The starting design is an 81-residue minibinder that lays its second strand along a strand of its target, a DUF1653 domain-containing protein from Burkholderiaceae, and rests its first helix on the neighbouring surface. All the structures and binding outcomes here are computed; none is measured.

Target sequence: MRQTHPSLFPIGSVLKHKKTGGFYQVIGLAKIEATLEMAYVYESRQTHDYWIRPQAEMEDGRFELAD

Starting binder: SGRIRRFVMRFADGRTFTLESTMPDRAFAVLLALIRASDAASVTVEGPEELAPRFRRRVERARAAGKLRQRVTVRPLPEEQ

The predicted pose of the binder on its target:
């Protein structure tokens, strides 16, 4: 099987935070074993800090594809 | 845009963390950051067999630089059927 979990933002894509204008790159998706929930792992293009955010929160409209 | 690769990190207390990424070097950086932030004495990282030498070199560099105290074992991830 190629992919087992749909996501709004492709792995590798660059996102723009609508309110702050900050840019982030999606590094991957992570599964939280205890809950089986998915989370995005992403990196700030400005600070290079890594962030982890539940998929539902990541996809709540705060980010858009920057292309 | 590359092929999605899967990594599983297993902690001594039984916790697991699964990461899927198209960017292996970035994935390695994330895995090492999580390991460094943990209070575990040891962790096993499973991933694509062809990437294991690259990840082991990264682990070795982090240890030599004094940036990694945890024991890290790198193993191939079993293929799915």
């Amino acid at each position: 099987m190629r992919q087992t979990h749909p996501s709004l933002f492709p792995i590798g894509s660059v996102l723009k935070h609508k309110k702050t204008g900050g840019f982030y790159q999606v590094i991957g998706l992570a599964k939280i074993e205890a809950t089986l929930e998915m989370a995005y792992v992403y990196e700030s293009r400005q600070t290079h800090d890594y962030w982890i955010r539940p998929q539902a929160e990541m996809e709540d409209g705060r980010f858009e594809l920057a292309d | 845009s590359g092929r999605i690769r899967r990594f599983v990190m297993r902690f001594a207390d039984g916790r697991t963390f699964t990461l899927e990424s198209t960017m292996p070097d970035r994935a390695f950086a994330v895995l090492l950051a999580l390991i460094r932030a943990s209070d575990a004495a040891s962790v096993t990282v499973e991933g694509p067999e062809e990437l294991a030498p690259r990840f082991r070199r990264r682990v070795e560099r982090a240890r030599a630089a004094g940036k990694l105290r945890q024991r890290v074992t790198v193993r191939p991830l079993p293929e799915e059927q």

On the binder's strand, Thr18 and Glu20 pair backbones with target Lys31 and Leu29, while Phe17 and Leu19 cover a largely nonpolar patch. In the following loop, Met23 meets target Gly12 and Ile27. From the helix, Arg26 reaches target Glu43, and Val30 sits against target Val41 and Tyr50. Each step makes one mutation in the incumbent, the best binder so far.

What does Arg15→Glu do on the binder's second strand?

Result: Predicted affinity rises, and this becomes the incumbent. Arginine only grazes target Glu33, glutamate only grazes target Ala34, and binder Thr16 loses a backbone hydrogen bond to Glu33. These contacts do not explain the gain.

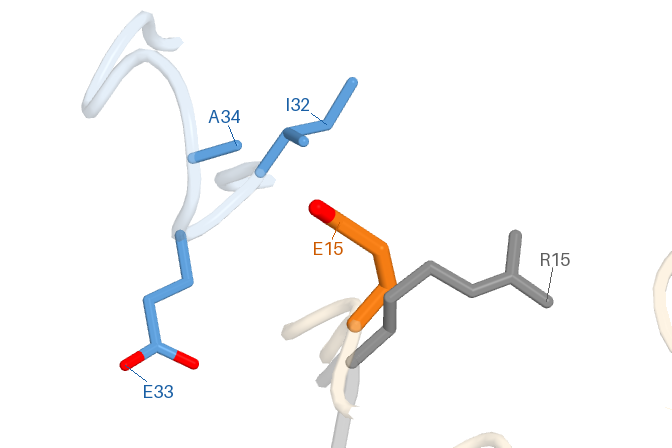
Arg15→Glu, with the old side chain in gray, the new one in orange, and target Ile32, Glu33 and Ala34 in blue. Each close-up shows one of several predicted models, with close polar atoms joined by dashes; a bond that most other predictions lack is treated as absent in the text.

How does the same charge reversal fare in the helix, as Arg26→Glu?

Result: Predicted affinity is about unchanged, so Arg26 stays. Arginine hydrogen-bonds to target Gln25, lies against Ile27 and forms a salt bridge with Glu43. Glutamate keeps the Ile27 contact but puts a like charge near Glu43. New contacts elsewhere, including binder Leu19 with target Ala30, may compensate, or the bridge may be worth little.

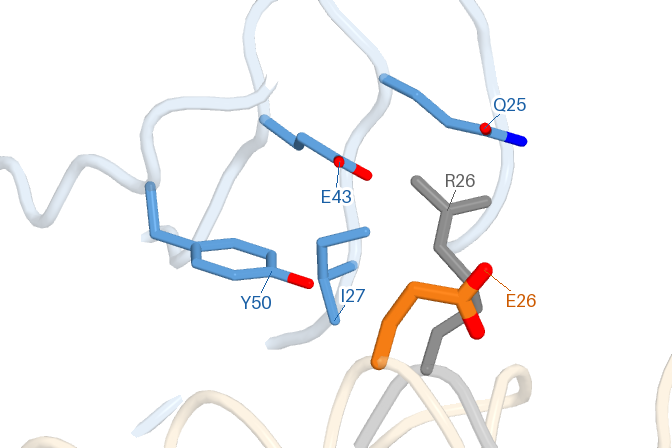
Arg26→Glu beside target Gln25, Ile27, Glu43 and Tyr50.

What about Glu20→Trp, in the paired strand?

Result: The variant is predicted to bind more tightly and takes over as incumbent. The backbone bond to target Leu29 remains, and tryptophan adds contacts with target Thr4, Ala30, Lys31 and Met38. Its broad ring probably covers surface that glutamate leaves unused.

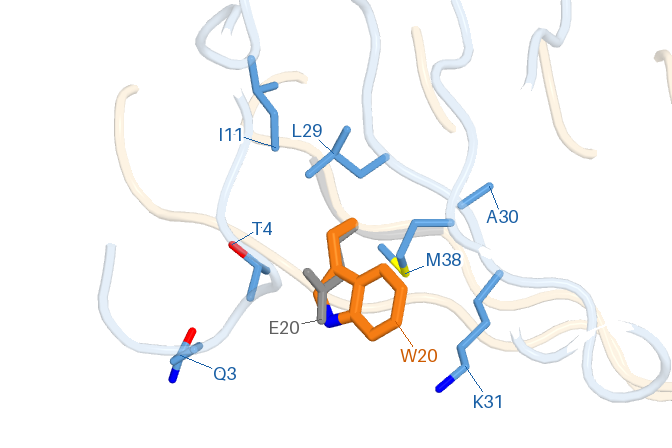
Glu20→Trp among target Thr4, Leu29, Ala30, Lys31 and Met38.

Phe17→Tyr adds one hydroxyl to a ring on that strand. What follows?

Result: Predicted affinity falls, and Phe17 is kept. Phenylalanine touches target Ala30, Ile32 and Ile52, whereas tyrosine retains only Ile32. A hydroxyl is costly to bury without a partner, which may push the ring off this nonpolar patch.

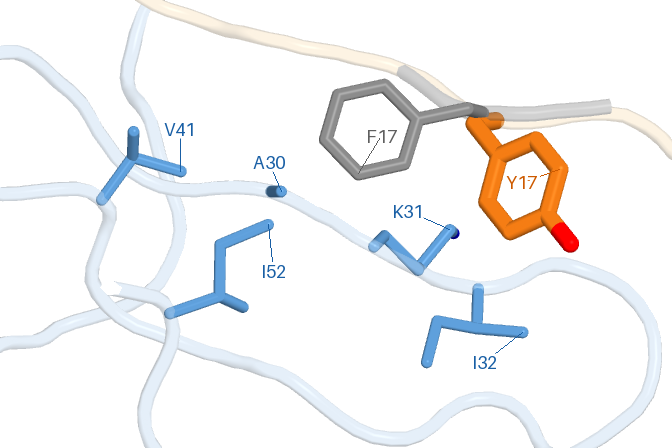
Phe17→Tyr with target Ala30, Ile32 and Ile52.

Where does Trp20→Asp, a short acid in the strand, leave the design?

Result: It scores below the incumbent. Aspartate preserves the backbone bond to target Leu29 but gives up the ring's contacts with Thr4, Ala30, Lys31 and Met38. That supports side-chain packing as the source of tryptophan's advantage.

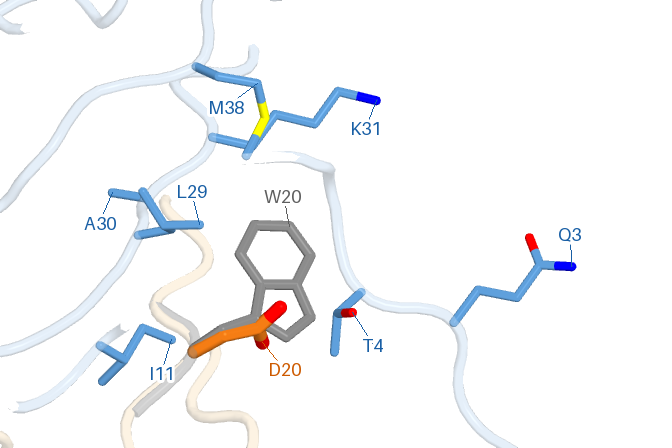
Trp20→Asp near target Thr4, Leu29, Ala30, Lys31 and Met38.

And a long, positive side chain there, Trp20→Arg?

Result: This scores far below the incumbent, so Trp20 stays. No reliable bound arrangement emerges, leaving no new contacts to interpret. Losing the ring while bringing positive charge near target Lys31 is one possible cause.

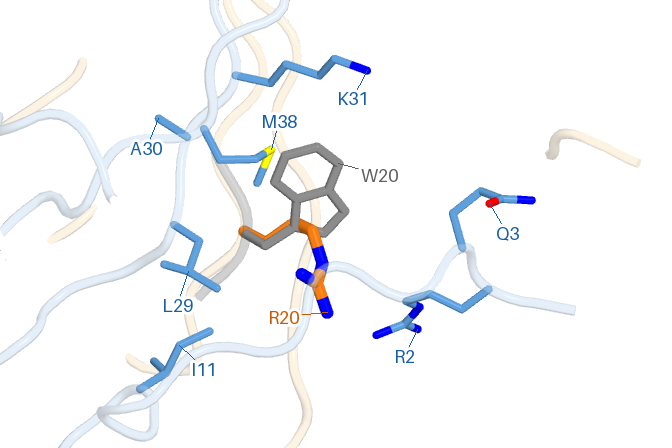
Trp20→Arg with target Arg2, Leu29, Lys31 and Met38.

What happens with Ile4→Arg, in the loop near the binder's amino terminus?

Result: Predicted affinity holds about level, and the incumbent stands. Isoleucine rests against target Thr4; arginine instead touches target Ile11 and hydrogen-bonds to the backbone of His5. Binder Leu34 also loses contact with target Ile52, so gains and losses may cancel.

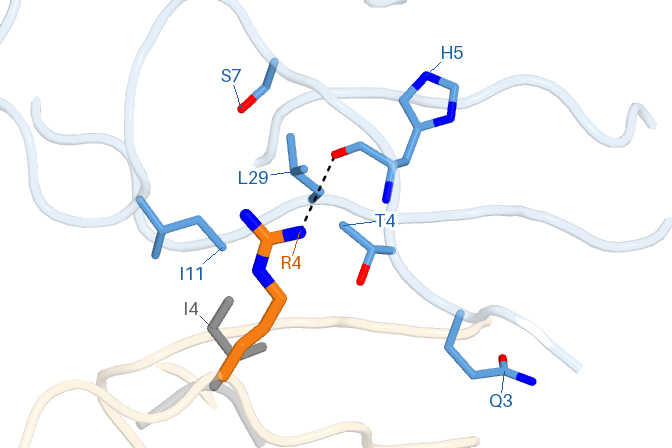
Ile4→Arg beside target Thr4, His5 and Ile11.

At the end of the binder's second strand, what does Ser21→Asp bring?

Result: Predicted affinity falls sharply. Serine hydrogen-bonds to the backbone of target Ile27. Aspartate trades that for contact with target Ile11 and a backbone bond to Leu29, while binder Leu19 comes away from target Gly28 and Val41. A carboxylate cannot donate a hydrogen bond as a hydroxyl can, and the strand seems to shift in response.

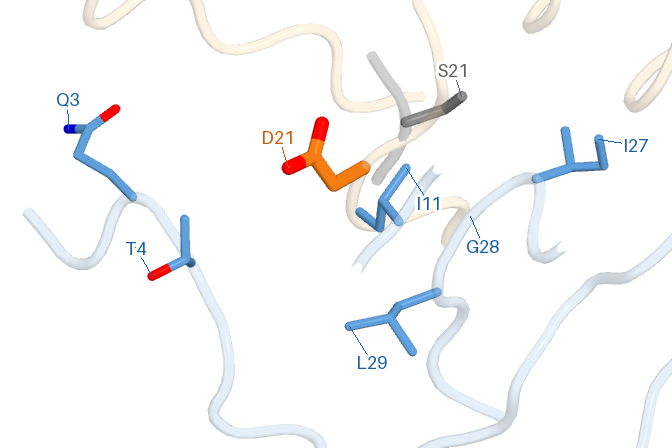
Ser21→Asp with target Ile11, Ile27, Gly28 and Leu29.

Suppose the hydroxyl sits on a ring instead, as in Ser21→Tyr?

Result: The design is predicted to bind much more weakly, and Ser21 remains. Tyrosine loses the bond to target Ile27 and merely brushes Ile11, Ile27 and Gly28. Binder Phe17 and Met23 also lose target Ile52 and Gly12, respectively. The hydroxyl is probably held too far out to do serine's job.

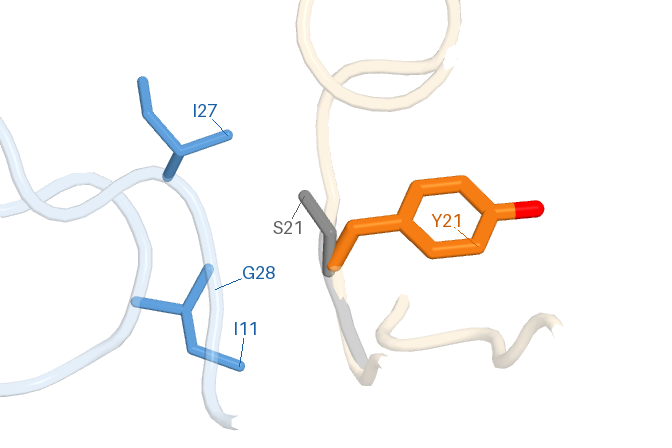
Ser21→Tyr near target Ile11, Ile27 and Gly28.

How does the loop between strand and helix respond to Met23→Ser?

Result: The variant scores far below the incumbent. Methionine lies across target Gly12 and Ile27, but serine makes no lasting contact. A long, flexible, nonpolar side chain apparently reaches a surface that a short polar one cannot.

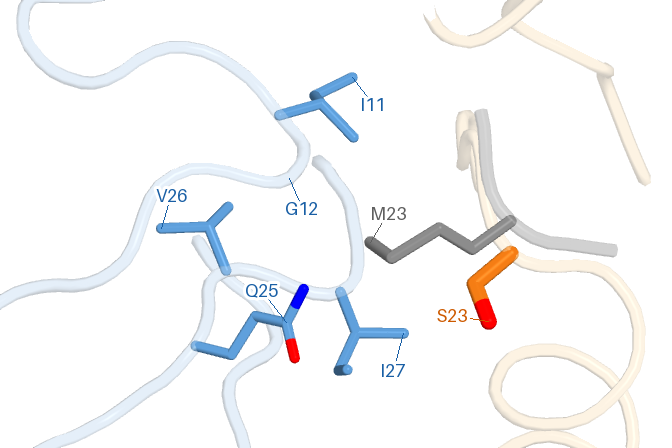
Met23→Ser with target Gly12, Gln25 and Ile27.

Back in the helix, what comes of Arg26→His?

Result: Predicted affinity falls steeply. Histidine still touches target Ile27, but loses the bond to Gln25 and replaces the Glu43 salt bridge with a hydrogen bond. Since glutamate is tolerated here, the missing bridge is not a sufficient explanation. The stiff ring may unsettle its neighbours, as binder Met23 loses target Gly12, though the cause is uncertain.

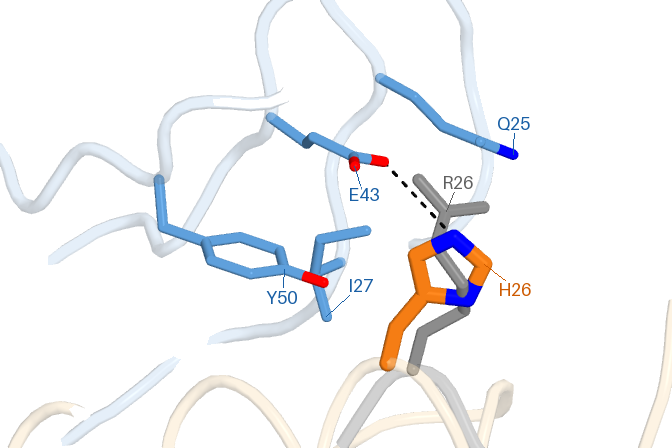
Arg26→His beside target Gln25, Ile27, Glu43 and Tyr50.

What is the effect of Leu19→Arg, within the paired strand?

Result: It scores far below the incumbent, and the binder cannot be placed on the target with confidence. Leucine covers target Gly28 and Val41. Arginine would presumably force a long, charged group into that close, nonpolar space.

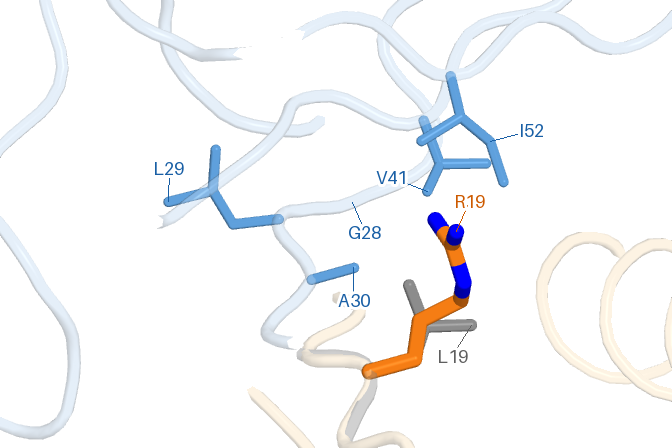
Leu19→Arg, with the variant laid onto the earlier design's pose, near target Gly28, Val41 and Ile52.

Val30→Ile adds a single carbon to a helix side chain. How does it fare?

Result: The variant is predicted to bind more weakly, so Val30 is retained. Isoleucine keeps valine's contacts with target Val41 and Tyr50 and adds Ile27. However, binder Met23 loses target Gly12, and binder Ala33 loses target Tyr50. The extra bulk may nudge the helix, so that one new contact costs others.

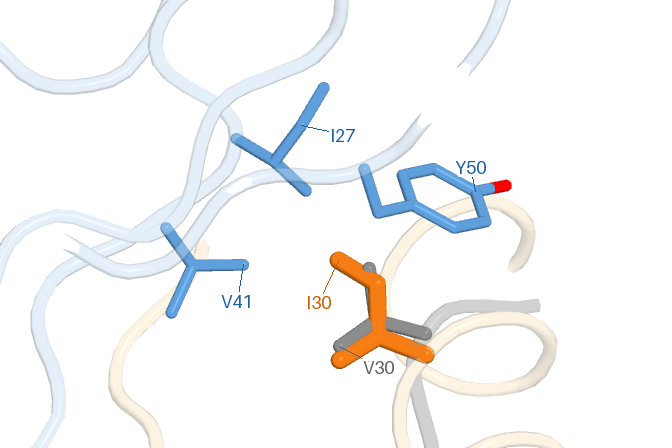
Val30→Ile with target Ile27, Val41 and Tyr50.

One helical turn along, what does Leu34→Phe do?

Result: It scores about level with the incumbent and is not adopted. Leucine sits against target Ile52, while phenylalanine only skims target Val41. That the Ile52 contact can go at little cost suggests this position contributes modestly.

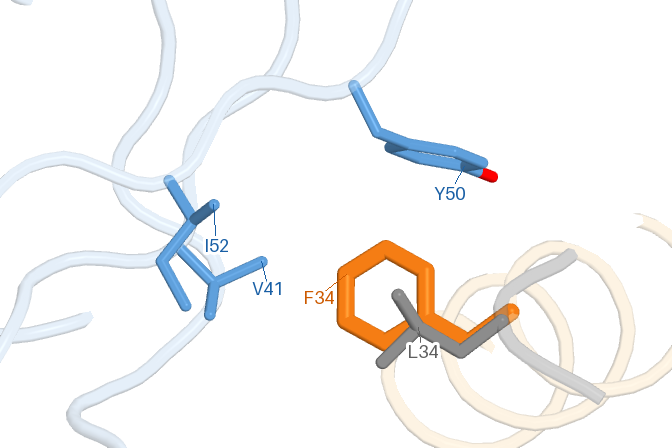
Leu34→Phe near target Val41, Tyr50 and Ile52.

What if the helix presents an amide, through Val30→Gln?

Result: The design scores far below the incumbent, with no dependable model of the complex. Valine's partners are target Val41 and Tyr50, and glutamine is both longer and polar. Together with the isoleucine result, this suggests a snug, nonpolar site.

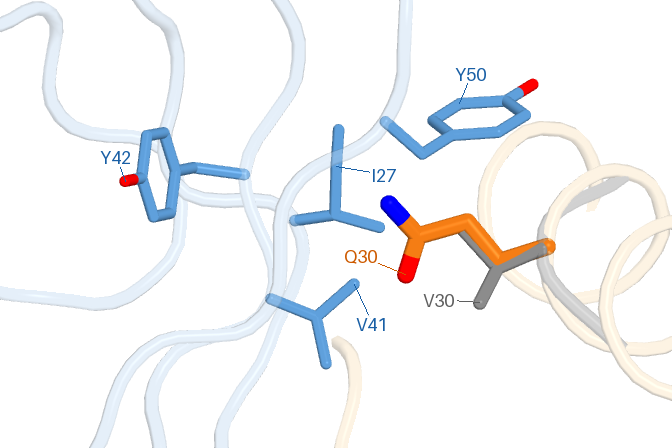
Val30→Gln, with the variant overlaid on the earlier design's pose, beside target Ile27, Val41 and Tyr50.

Glu15→Met removes a charge from the second strand. What changes?

Result: Predicted affinity hardly moves, and Glu15 stays. Both side chains make only glancing contact with target Ile32, though binder Leu34 loses target Ile52. Since a neutral residue serves about as well, the earlier gain here may owe more to removing arginine than to adding an acid.

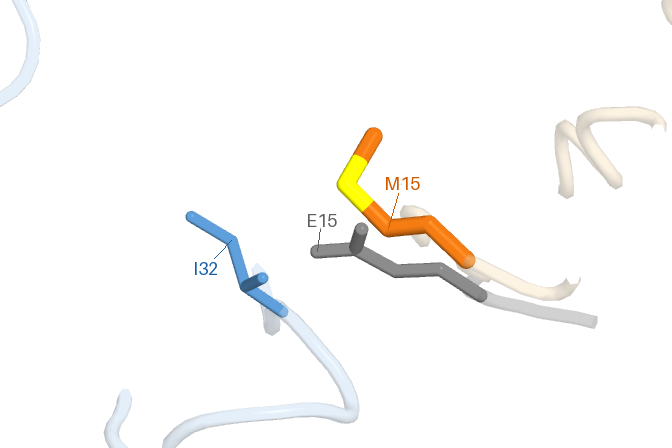
Glu15→Met next to target Ile32.

In the amino-terminal loop, Ile4→Leu moves a methyl branch. With what effect?

Result: Predicted affinity rises, making this the new incumbent. The side chain's contact moves from target Thr4 to Gln3. Leucine's shape may suit the target's own amino-terminal loop, but that exchange alone does not explain the improvement.

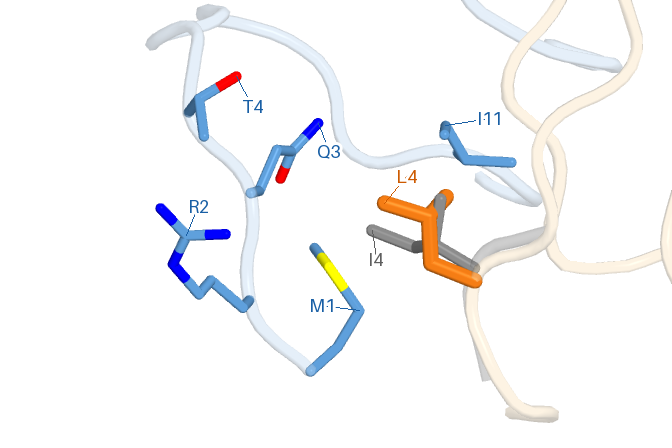
Ile4→Leu with target Gln3, Thr4 and Ile11.

How does a wholly nonpolar ring do at the strand's end, with Ser21→Phe?

Result: The variant is predicted to bind far more weakly. Phenylalanine presses against target Ile27, Gly28 and Val41, but serine's hydrogen bond is gone, and binder Phe17 loses target Ala30 and Ile52. Aspartate, tyrosine and phenylalanine all forfeit that bond and disturb packing along the strand, suggesting that serine's small size and its hydroxyl suit this spot.

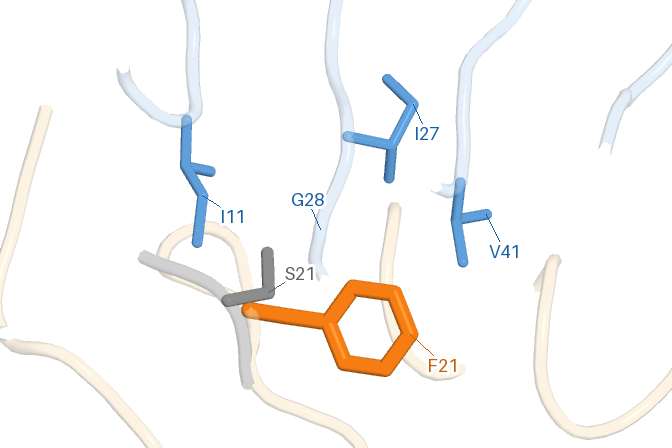
Ser21→Phe among target Ile11, Ile27, Gly28 and Val41.

What does Arg26→Lys, another positive side chain, do in the helix?

Result: Predicted affinity stays much the same, and Arg26 is kept. Lysine preserves the contact with target Ile27 and the salt bridge with Glu43. It lacks the hydrogen bond to target Gln25, which therefore appears dispensable.

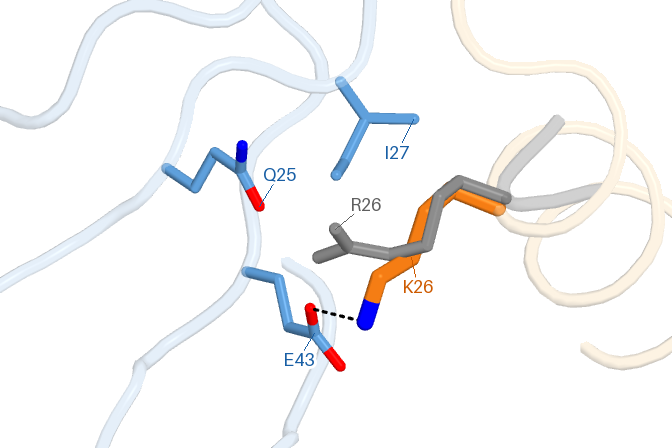
Arg26→Lys beside target Gln25, Ile27 and Glu43.

The best design overall carries Ile4→Leu, Arg15→Glu and Glu20→Trp. It is predicted to bind far more tightly than the starting design, and its interface is modelled with confidence.

Final binder: SGRLRRFVMRFADGETFTLWSTMPDRAFAVLLALIRASDAASVTVEGPEELAPRFRRRVERARAAGKLRQRVTVRPLPEEQ

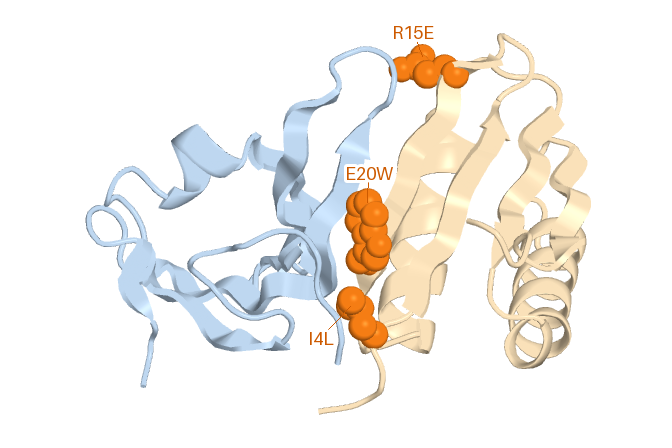
The whole final complex, with the target in pale blue, the binder in pale orange, and the side chains that differ from the start as orange spheres.

So what does this target want from a binder? The predictions favor a strand whose backbone pairs with target Glu33, Lys31 and Leu29 through binder positions 16, 18 and 20. Along that strand they favor nonpolar packing: Phe17 on target Ala30, Ile32 and Ile52, Leu19 on target Gly28 and Val41, and a broad Trp20 ring over target Ala30, Lys31 and Met38. They also favor a small Ser21 bonding to the backbone of target Ile27, a long nonpolar Met23 over target Gly12 and Ile27, and a compact Val30 against target Val41 and Tyr50.

Elsewhere in the binder the predictions allow more freedom. Position 26 accepts arginine, lysine or glutamate, though not histidine, and position 34 takes leucine or phenylalanine. Leucine does best of those tried at 4, and glutamate or methionine is preferable to arginine at 15. The changes they argue against are charge at 19 or 20, added polarity at 17, 23 or 30, and extra bulk at 21 or 30, even when the larger side chain makes new contacts of its own.